Biochemist: A phenylalanine in a loop marks this site on a bacterial pentapeptide repeat-containing protein, and the binder is a nanobody.

The target sequence is: MKKINFMLLLFLCLTGQIFGYNPEDLGKLQNSKNCPKCDLSGANFYETDLQEADLSGAILHLANLRRANLSGADLSGAMLFRADLFGADLTNTNLMGAKFCNTILPFGSIAVKDC

The starting nanobody is: QVQLQESGGGLVQAGGSLRLSCAASGRVSSSFTFGWFRQAPGKEREFVAAISLSDGSTNYADSVKGRFTISRDNAKNTVYLQMNSLKPEDTAVYYCAAEDIDFEGGASSYWGQGTQVTVSS

A model of the two together, with the target as the first chain:
């Protein structure tokens, strides 16, 4: 069994756990906009074109969605705790069953529905 | 369905003041947030200010804090942007916008046609 240095473990926690997303899932989203139930926690979608994307059930905790184009996207059942949607376009976005806690909305209000 | 009509734009000298109005027609509920955005030629549309109808909370872009004030008149379904100490860099088309986020359904947004504000030096 290999010893893990405490400092190395701390660095892994800070780098891996803070961002949290699954790189294969991020690749799926980038290639097809079809990423239901994907783990996208902490991912950076600043000014990203996610128009009509399937993000149903996606884990988007702490994601940076500032100024993202989410028009027509499916966010049903998505987990958006502490996600930042400031300036995002949510026109015709499906939010059925999505979860919000400390979520920054496009016009700057903070959603606390699911805290 | 909500329609937004801006008014009050025009030409003003630097250091002057202007008040924009946004009249909303149609079905407006307390879940709406109203905002002002602006777009200068060759630049992306940027946020200016917003007011939540549910609790009256406001938010401002750093570039306008202390100079601009957003407010509302519930009886008239009208939102105002009072712009004081205007600078040439405030020159832009100003858009009123409204957002209704239904957490058990979907989001809707509505945009006005824009009103020109020109600040001369």
């Amino acid at each position: 069994m290999k010893k893990i240095n405490f400092m190395l473990l701390l660095f892994l926690c800070l780098t891996g756990q803070i961002f949290g997303y699954n790189p294969e899932d991020l690749g799926k989203l980038q290639n097809s906009k079809n990423c239901p139930k994907c783990d996208l926690s902490g991912a950076n979608f600043y000014e990203t074109d996610l128009q009509e994307a399937d993000l149903s059930g996606a884990i988007l905790h702490l994601a940076n969605l500032r100024r993202a184009n989410l028009s027509g996207a499916d966010l049903s059942g998505a987990m958006l705790f502490r996600a930042d949607l400031f300036g995002a376009d949510l026109t015709n976005t499906n939010l059925m069953g999505a979860k919000f806690c400390n979520t920054i909305l496009p016009f700057g209000s903070i959603a606390v529905k699911d805290c | 369905q909500v329609q937004l009509q801006e008014s009050g734009g025009g030409l003003v000298q630097a250091g002057g003041s202007l008040r924009l109005s946004c009249a909303a027609s149609g079905r407006v509920s307390s879940s709406f947030t109203f905002g002002w955005f602006r777009q200068a030629p060759g630049k992306e549309r940027e946020f200016v200010a917003a007011i939540s109808l549910s609790d009256g909370s406001t938010n401002y872009a750093d570039s306008v804090k202390g100079r601009f004030t957003i407010s509302r008149d519930n009886a008239k379904n009208t939102v105002y942007l009072q712009m004081n100490s205007l600078k040439p860099e405030d020159t832009a088309v100003y858009y009123c916008a409204a957002e209704d986020i239904d957490f058990e359904g979907g989001a809707s947004s509505y945009w006005g046609q824009g009103t020109q504000v020109t600040v001369s030096s």

How do they meet?

Structural biologist: That ring is target Phe107, numbering each chain sequentially rather than by an antibody scheme. The binder's Thr33, Phe37, Ala50, Ala97 and Glu99 surround it, while CDR3 forms backbone hydrogen bonds with target Asn92, Thr93, Leu95 and Met96. All structures and binding changes here are computed, not measured.

Biochemist: Does the nanobody with Phe103Pro and Gly106Leu bind less or more avidly than the start?

Structural biologist: Less avidly, by prediction. Binder Phe103 originally rests against target Phe100, Leu105, Ala111 and Lys113. Proline may sacrifice that packing, but the variant cannot be placed reliably.

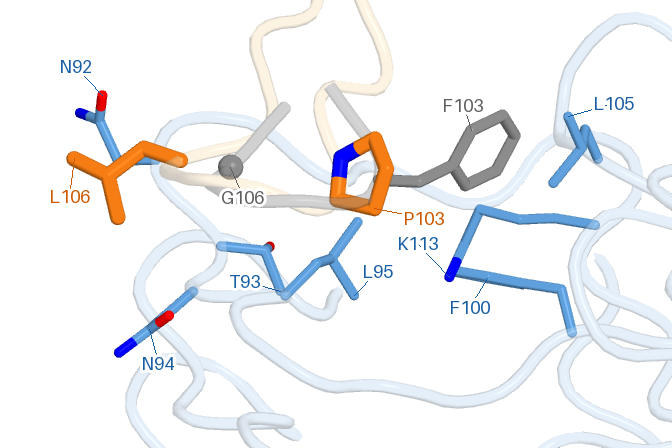
Phe103Pro and Gly106Leu near target Leu95, Phe100 and Leu105, with old side chains gray, new ones orange and target residues blue. These views use one predicted model apiece and draw its polar contacts as dashes; a bond that most other predictions lack is treated as absent in the text.

Biochemist: What happens to binding with Glu99Thr and Ala107Tyr?

Structural biologist: It likely falls sharply. Binder Glu99 lies against target Pro106 and Phe107, and binder Ala107 pairs with the target backbone. Tyrosine might crowd that pairing, though the new arrangement is uncertain.

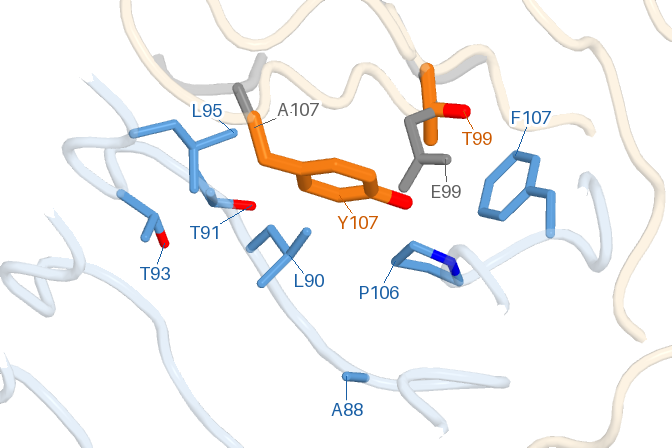
Ala107Tyr and Glu99Thr laid onto the earlier pose, near target Leu90, Thr93 and Phe107.

Biochemist: Are Thr33Leu and Glu99Ser tolerated without loss of affinity?

Structural biologist: No, a large loss is predicted. Both original residues touch target Phe107, so its enclosure may suffer, but there is no dependable pose to confirm that.

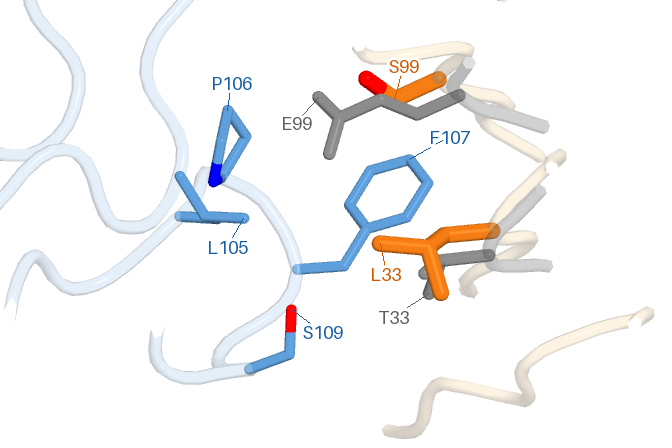
Glu99Ser and Thr33Leu beside target Pro106 and Phe107.

Biochemist: Are Ala97Thr and Gly106Tyr expected to increase affinity?

Structural biologist: No, a decrease is expected. Threonine keeps alanine's contact with target Phe107, and tyrosine lies along target Asn92, Thr93 and Asn94, where glycine offers little. These contacts do not explain the decline.

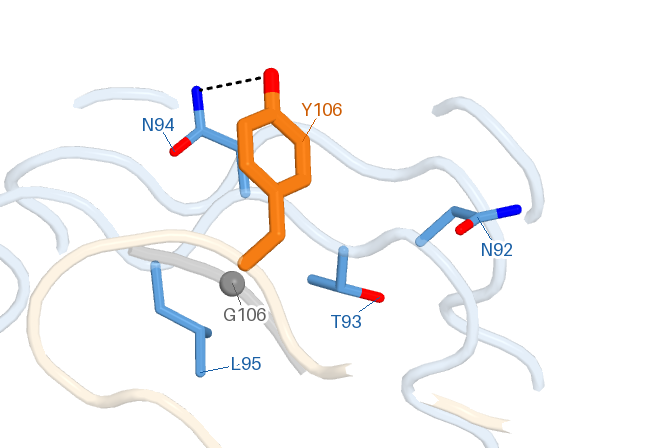
Gly106Tyr beside target Asn92, Thr93 and Asn94.

Biochemist: Are Ala97Arg and Gly105Arg likely to hurt the interaction?

Structural biologist: Yes, they likely hurt it. Long, charged side chains replace an alanine against target Phe107 and a glycine bonded to the backbone of target Leu95 and Met96. Either could fit poorly, but their placement is unresolved.

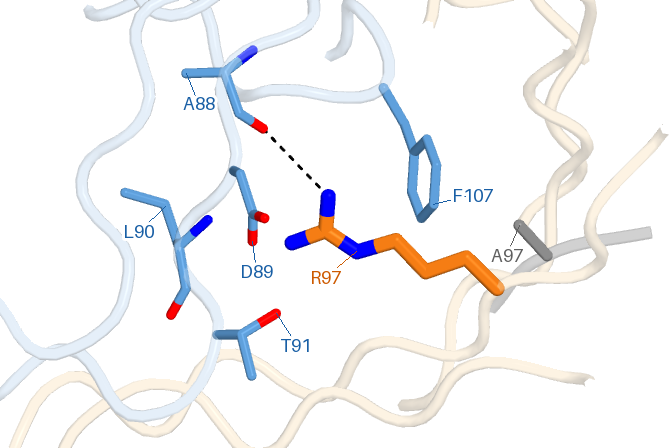
Ala97Arg near target Leu90, Thr91 and Phe107.

Biochemist: Does the variant with Phe34Trp and Gly105Ser bind less or more avidly?

Structural biologist: Far less avidly, the model predicts. Binder Phe34 only grazes target Phe107, whereas Gly105 supplies backbone bonds. With no trustworthy pose, a disturbed loop or nanobody core is only a guess.

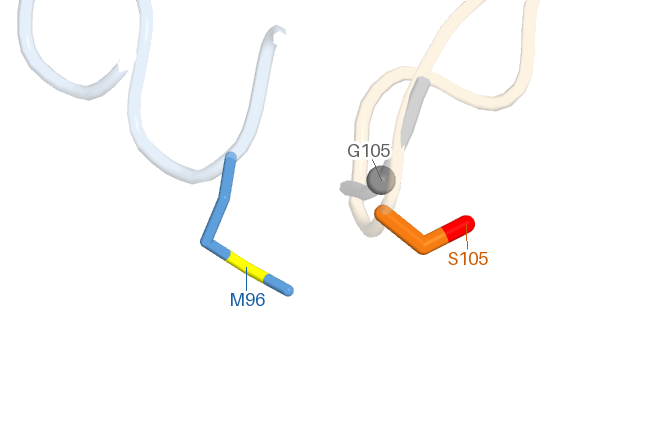
Gly105Ser near target Met96.

Biochemist: What happens to binding with Ala50Ser and Ser109Gln?

Structural biologist: It likely goes up, making this variant the current lead. Binder Ser50 keeps alanine's packing against target Phe107 and adds a hydrogen bond to its backbone. Binder Gln109 trades serine's bond to target Thr91 for one to the backbone of target Ala88. Either the added hydroxyl or the longer reach could help.

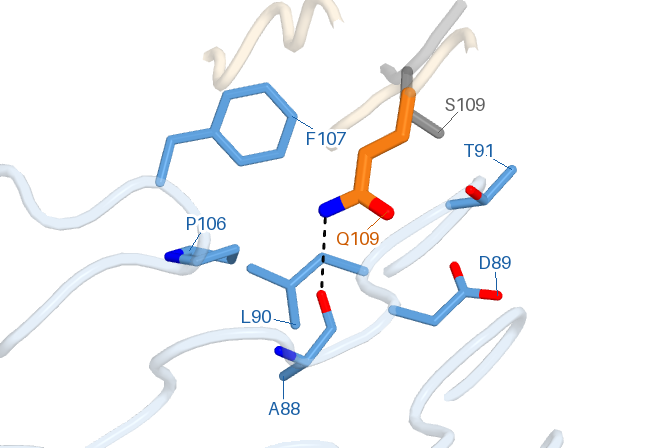
Ser109Gln near target Ala88, Leu90 and Thr91.

Biochemist: Does the current lead tolerate Ile101Phe and Glu104Asp?

Structural biologist: No, predicted affinity drops. Phenylalanine retains isoleucine's contacts with target Leu105 and Pro106 and adds target Leu90, Leu95 and Phe100, while binder residue 104 remains marginal. However, backbone bonds to target Met96 and Asn92 disappear, perhaps outweighing the extra packing.

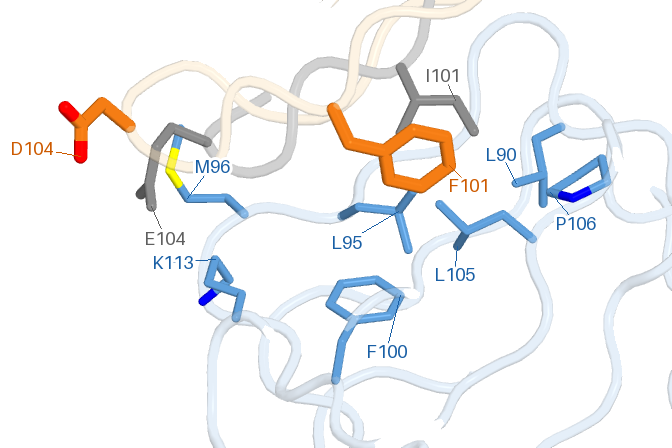
Ile101Phe and Glu104Asp near target Leu95, Met96, Phe100 and Leu105.

Biochemist: Should Gly35Gln and Gly105Gln increase affinity?

Structural biologist: No, a large decrease is expected. Binder Gln35 now presses on target Phe107, but binder Thr33 and Ser50 lose their hold on it. Binder Gln105 also lacks glycine's backbone bonds. New contacts with target Met96 from neighboring binder residues suggest a shifted loop.

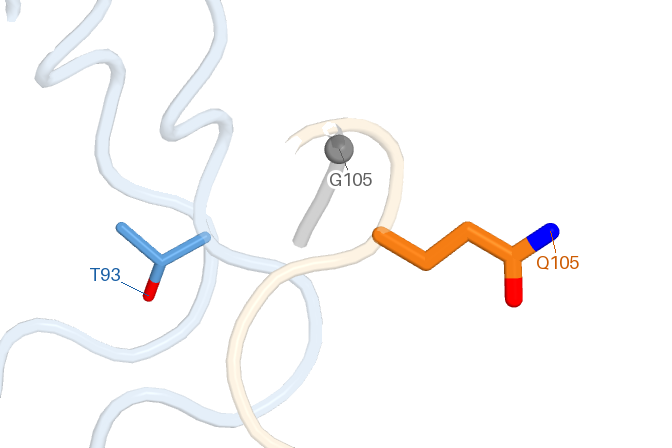
Gly105Gln near target Thr93.

Biochemist: Are Gly35Val and Ala97Tyr likely to hurt?

Structural biologist: Yes, the predicted damage is severe. Both enlarge small binder residues near target Phe107 and may take the space its ring needs, although no convincing pose emerges.

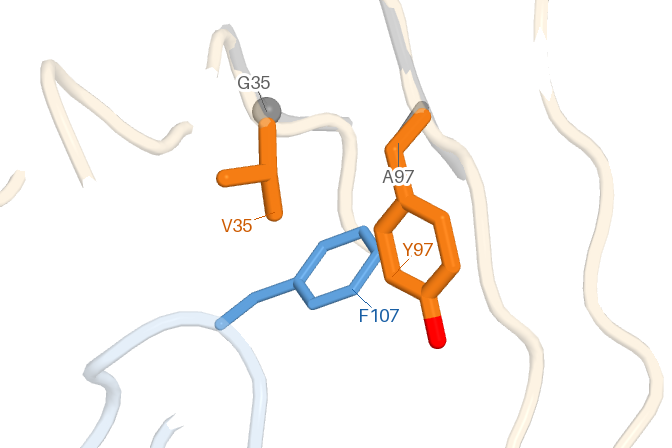
Ala97Tyr and Gly35Val laid onto the earlier pose, beside target Phe107.

Biochemist: With Glu104Asp and Gln109Arg, is binding less or more avid than in the current lead?

Structural biologist: About equally avid in the model, so neither is kept. Aspartate gains packing against target Met96. Arginine preserves the bond to target Ala88 and reaches target Phe107, but binder Glu99 loses a hydrogen bond to that residue's backbone. The changes may cancel.

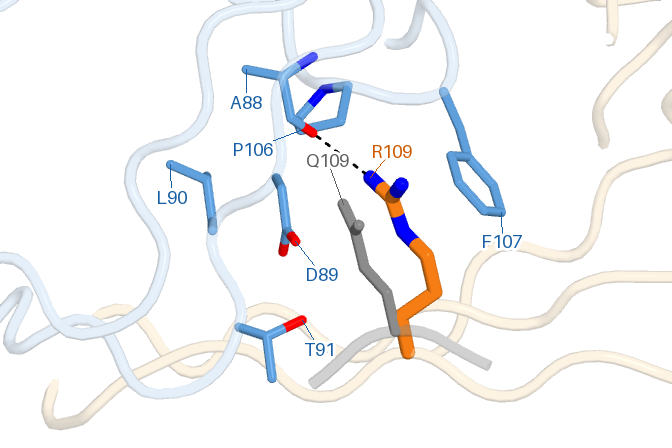
Gln109Arg near target Ala88 and Phe107.

Biochemist: What happens to binding with Ser52Gln and Glu99Leu?

Structural biologist: It likely rises, and this becomes the current lead. Binder Gln52 hydrogen-bonds to target Ser109, where the shorter serine has no stable contact. Leucine gives up glutamate's hydrogen bond but still meets target Pro106 and Phe107, whose nonpolar rings may prefer an uncharged neighbor. Binder Gln109 also gains a bond to the backbone of target Leu90. Neither substitution can be credited alone.

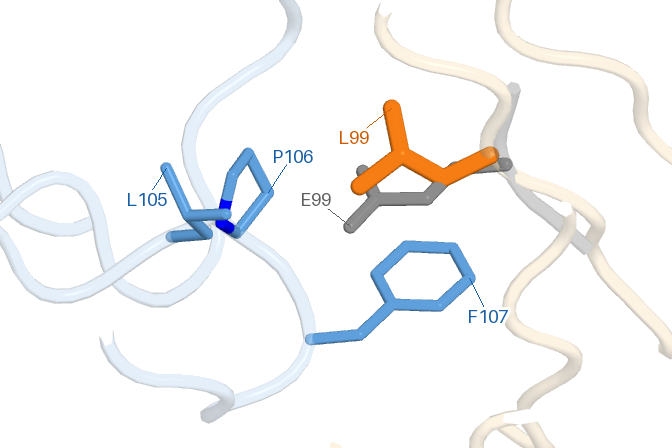
Glu99Leu beside target Leu105, Pro106 and Phe107.

Biochemist: Are Phe34Ser and Gly105Arg tolerated?

Structural biologist: No, computed affinity falls steeply. Binder residue 34 still only brushes target Phe107, but arginine loses glycine's backbone bonds to target Leu95 and Met96, and binder Ala107 loses its bond to target Asn92. New contacts with target Leu90 and Thr91 apparently cannot compensate.

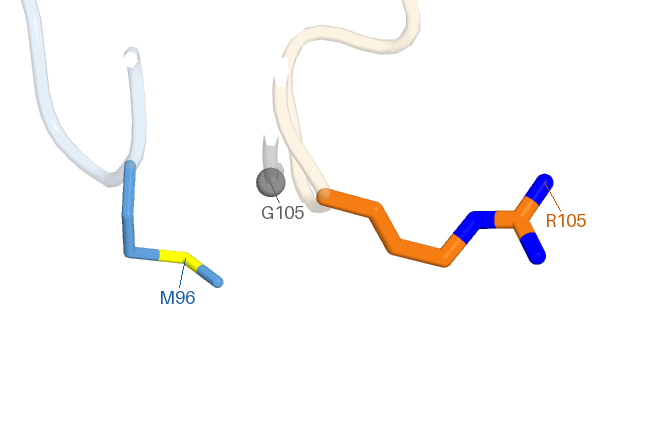
Gly105Arg near target Met96.

Biochemist: Are Ser50Thr and Glu104Asp expected to increase affinity?

Structural biologist: No, a decrease is expected. Threonine touches target Phe107 without serine's hydrogen bond, and binder Phe47 and Asn59 lose contact with target Phe107 and Gly108, respectively. Binder residue 104 stays peripheral. The extra methyl may be awkward, though its effect is not isolated.

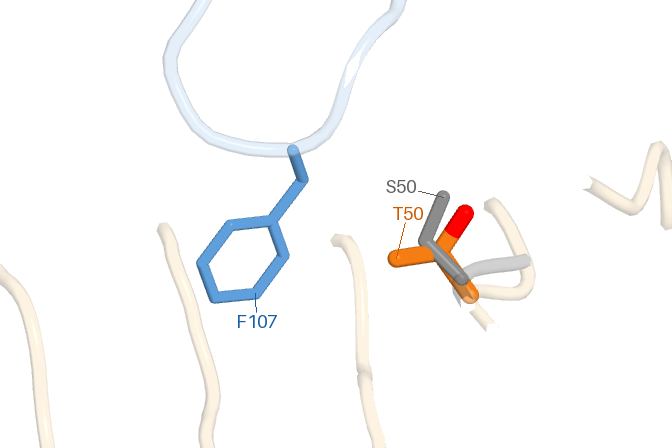
Ser50Thr beside target Phe107.

Biochemist: Are Ala98Tyr and Ala107His likely to hurt the interaction?

Structural biologist: Yes, badly, according to the prediction. Histidine hydrogen-bonds to target Asn92 but forfeits alanine's backbone pairing and its contact with target Leu90. Binder Phe103 loses packing as Ile101 gains some, suggesting that CDR3 rearranges. Binder residue 98 hardly meets the target either way.

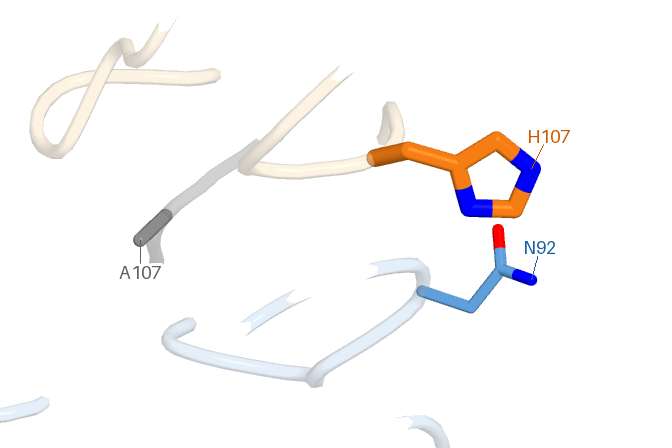
Ala107His beside target Asn92, with the old binder laid onto the new pose.

Biochemist: Does the variant with Ala97Leu and Gly105Val bind less or more avidly?

Structural biologist: Much less avidly in the model. Leucine still meets target Phe107, valine keeps the backbone bonds, and only binder Asn59's contact with target Gly108 goes. Strain from added bulk is possible, but the contacts do not account for so large a drop.

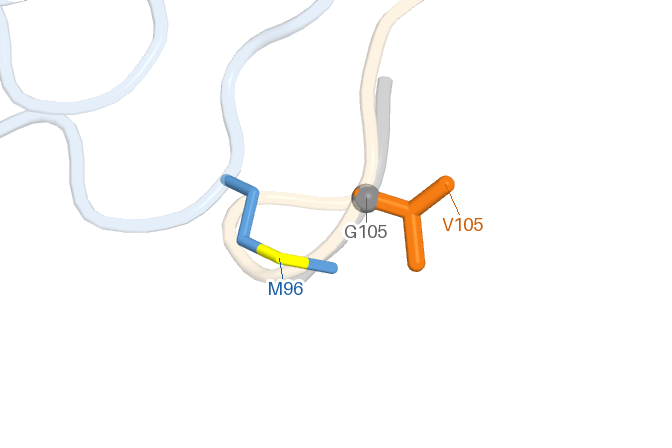
Gly105Val near target Met96.

Biochemist: What happens to binding with Asn59Pro and Gly106Lys?

Structural biologist: It likely improves, and both join the current lead. Proline sits against target Gly108 as asparagine does, and lysine, like glycine, only skims the target near Thr93. Binder Ile101 shifts from target Leu105 to Leu95, while binder Phe103 loses some packing. The contacts offer no clear explanation, although both substitutions could reduce backbone flexibility.

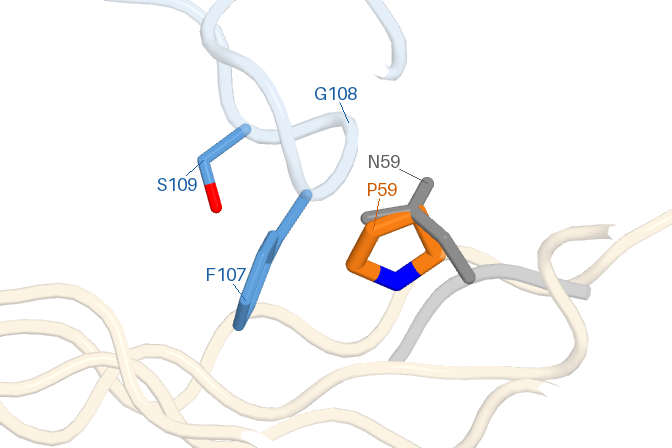
Asn59Pro near target Phe107, Gly108 and Ser109.

Biochemist: Are Ser57Lys and Ser108Asp tolerated?

Structural biologist: Yes, with predicted affinity about unchanged, so the current lead stands. Both serines make only glancing contact. Lysine finds no lasting partner, aspartate hydrogen-bonds to the backbone of target Asn92, and binder Ile101 regains target Leu105, with no evident net benefit.

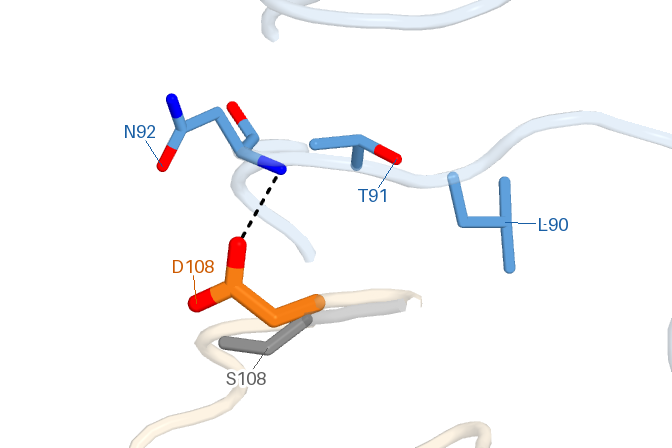
Ser108Asp near target Leu90, Thr91 and Asn92.

Biochemist: Which design is best overall?

Structural biologist: The one carrying Ala50Ser, Ser52Gln, Asn59Pro, Glu99Leu, Gly106Lys and Ser109Gln. It is predicted to bind far better than the start, with a confidently modelled interface.

Its sequence is: QVQLQESGGGLVQAGGSLRLSCAASGRVSSSFTFGWFRQAPGKEREFVASIQLSDGSTPYADSVKGRFTISRDNAKNTVYLQMNSLKPEDTAVYYCAALDIDFEGKASQYWGQGTQVTVSS

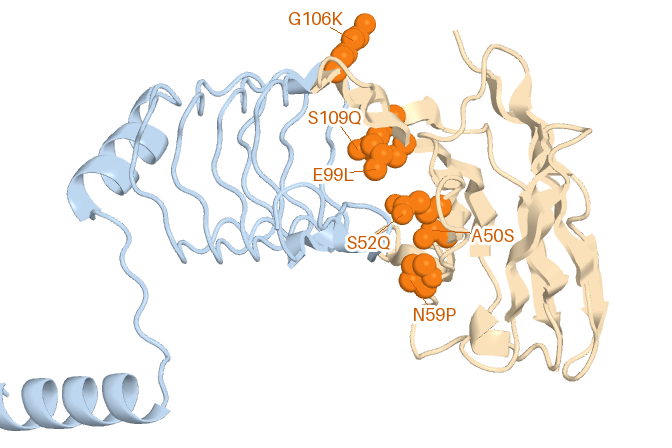
The whole final complex, with the target pale blue, the binder pale orange and side chains that differ from the start as orange spheres.

Biochemist: What does this target want from a binder?

Structural biologist: The predictions favor a snug, mostly nonpolar pocket for target Phe107, built from binder Thr33, aromatic Phe37 and Phe47, small Ala97 and aliphatic Leu99. Nearby they favor neutral hydrogen-bonding side chains on the binder: Ser50 for the backbone of target Phe107, Gln52 for target Ser109, and Gln109 for the backbone of target Leu90. Binder Pro59 covers target Gly108, and binder Glu44 forms a salt bridge with target Arg67, though no variant tests that bridge.

They also favor backbone pairing of binder Gly105 with target Leu95, and of binder Ala107 with target Asn92 and Thr93. Every variant that enlarges binder position 35, 97, 105 or 107 fares worse, although paired substitutions leave individual blame uncertain. The predictions therefore favor keeping those positions small, and avoiding extra side-chain contact that costs backbone hydrogen bonds.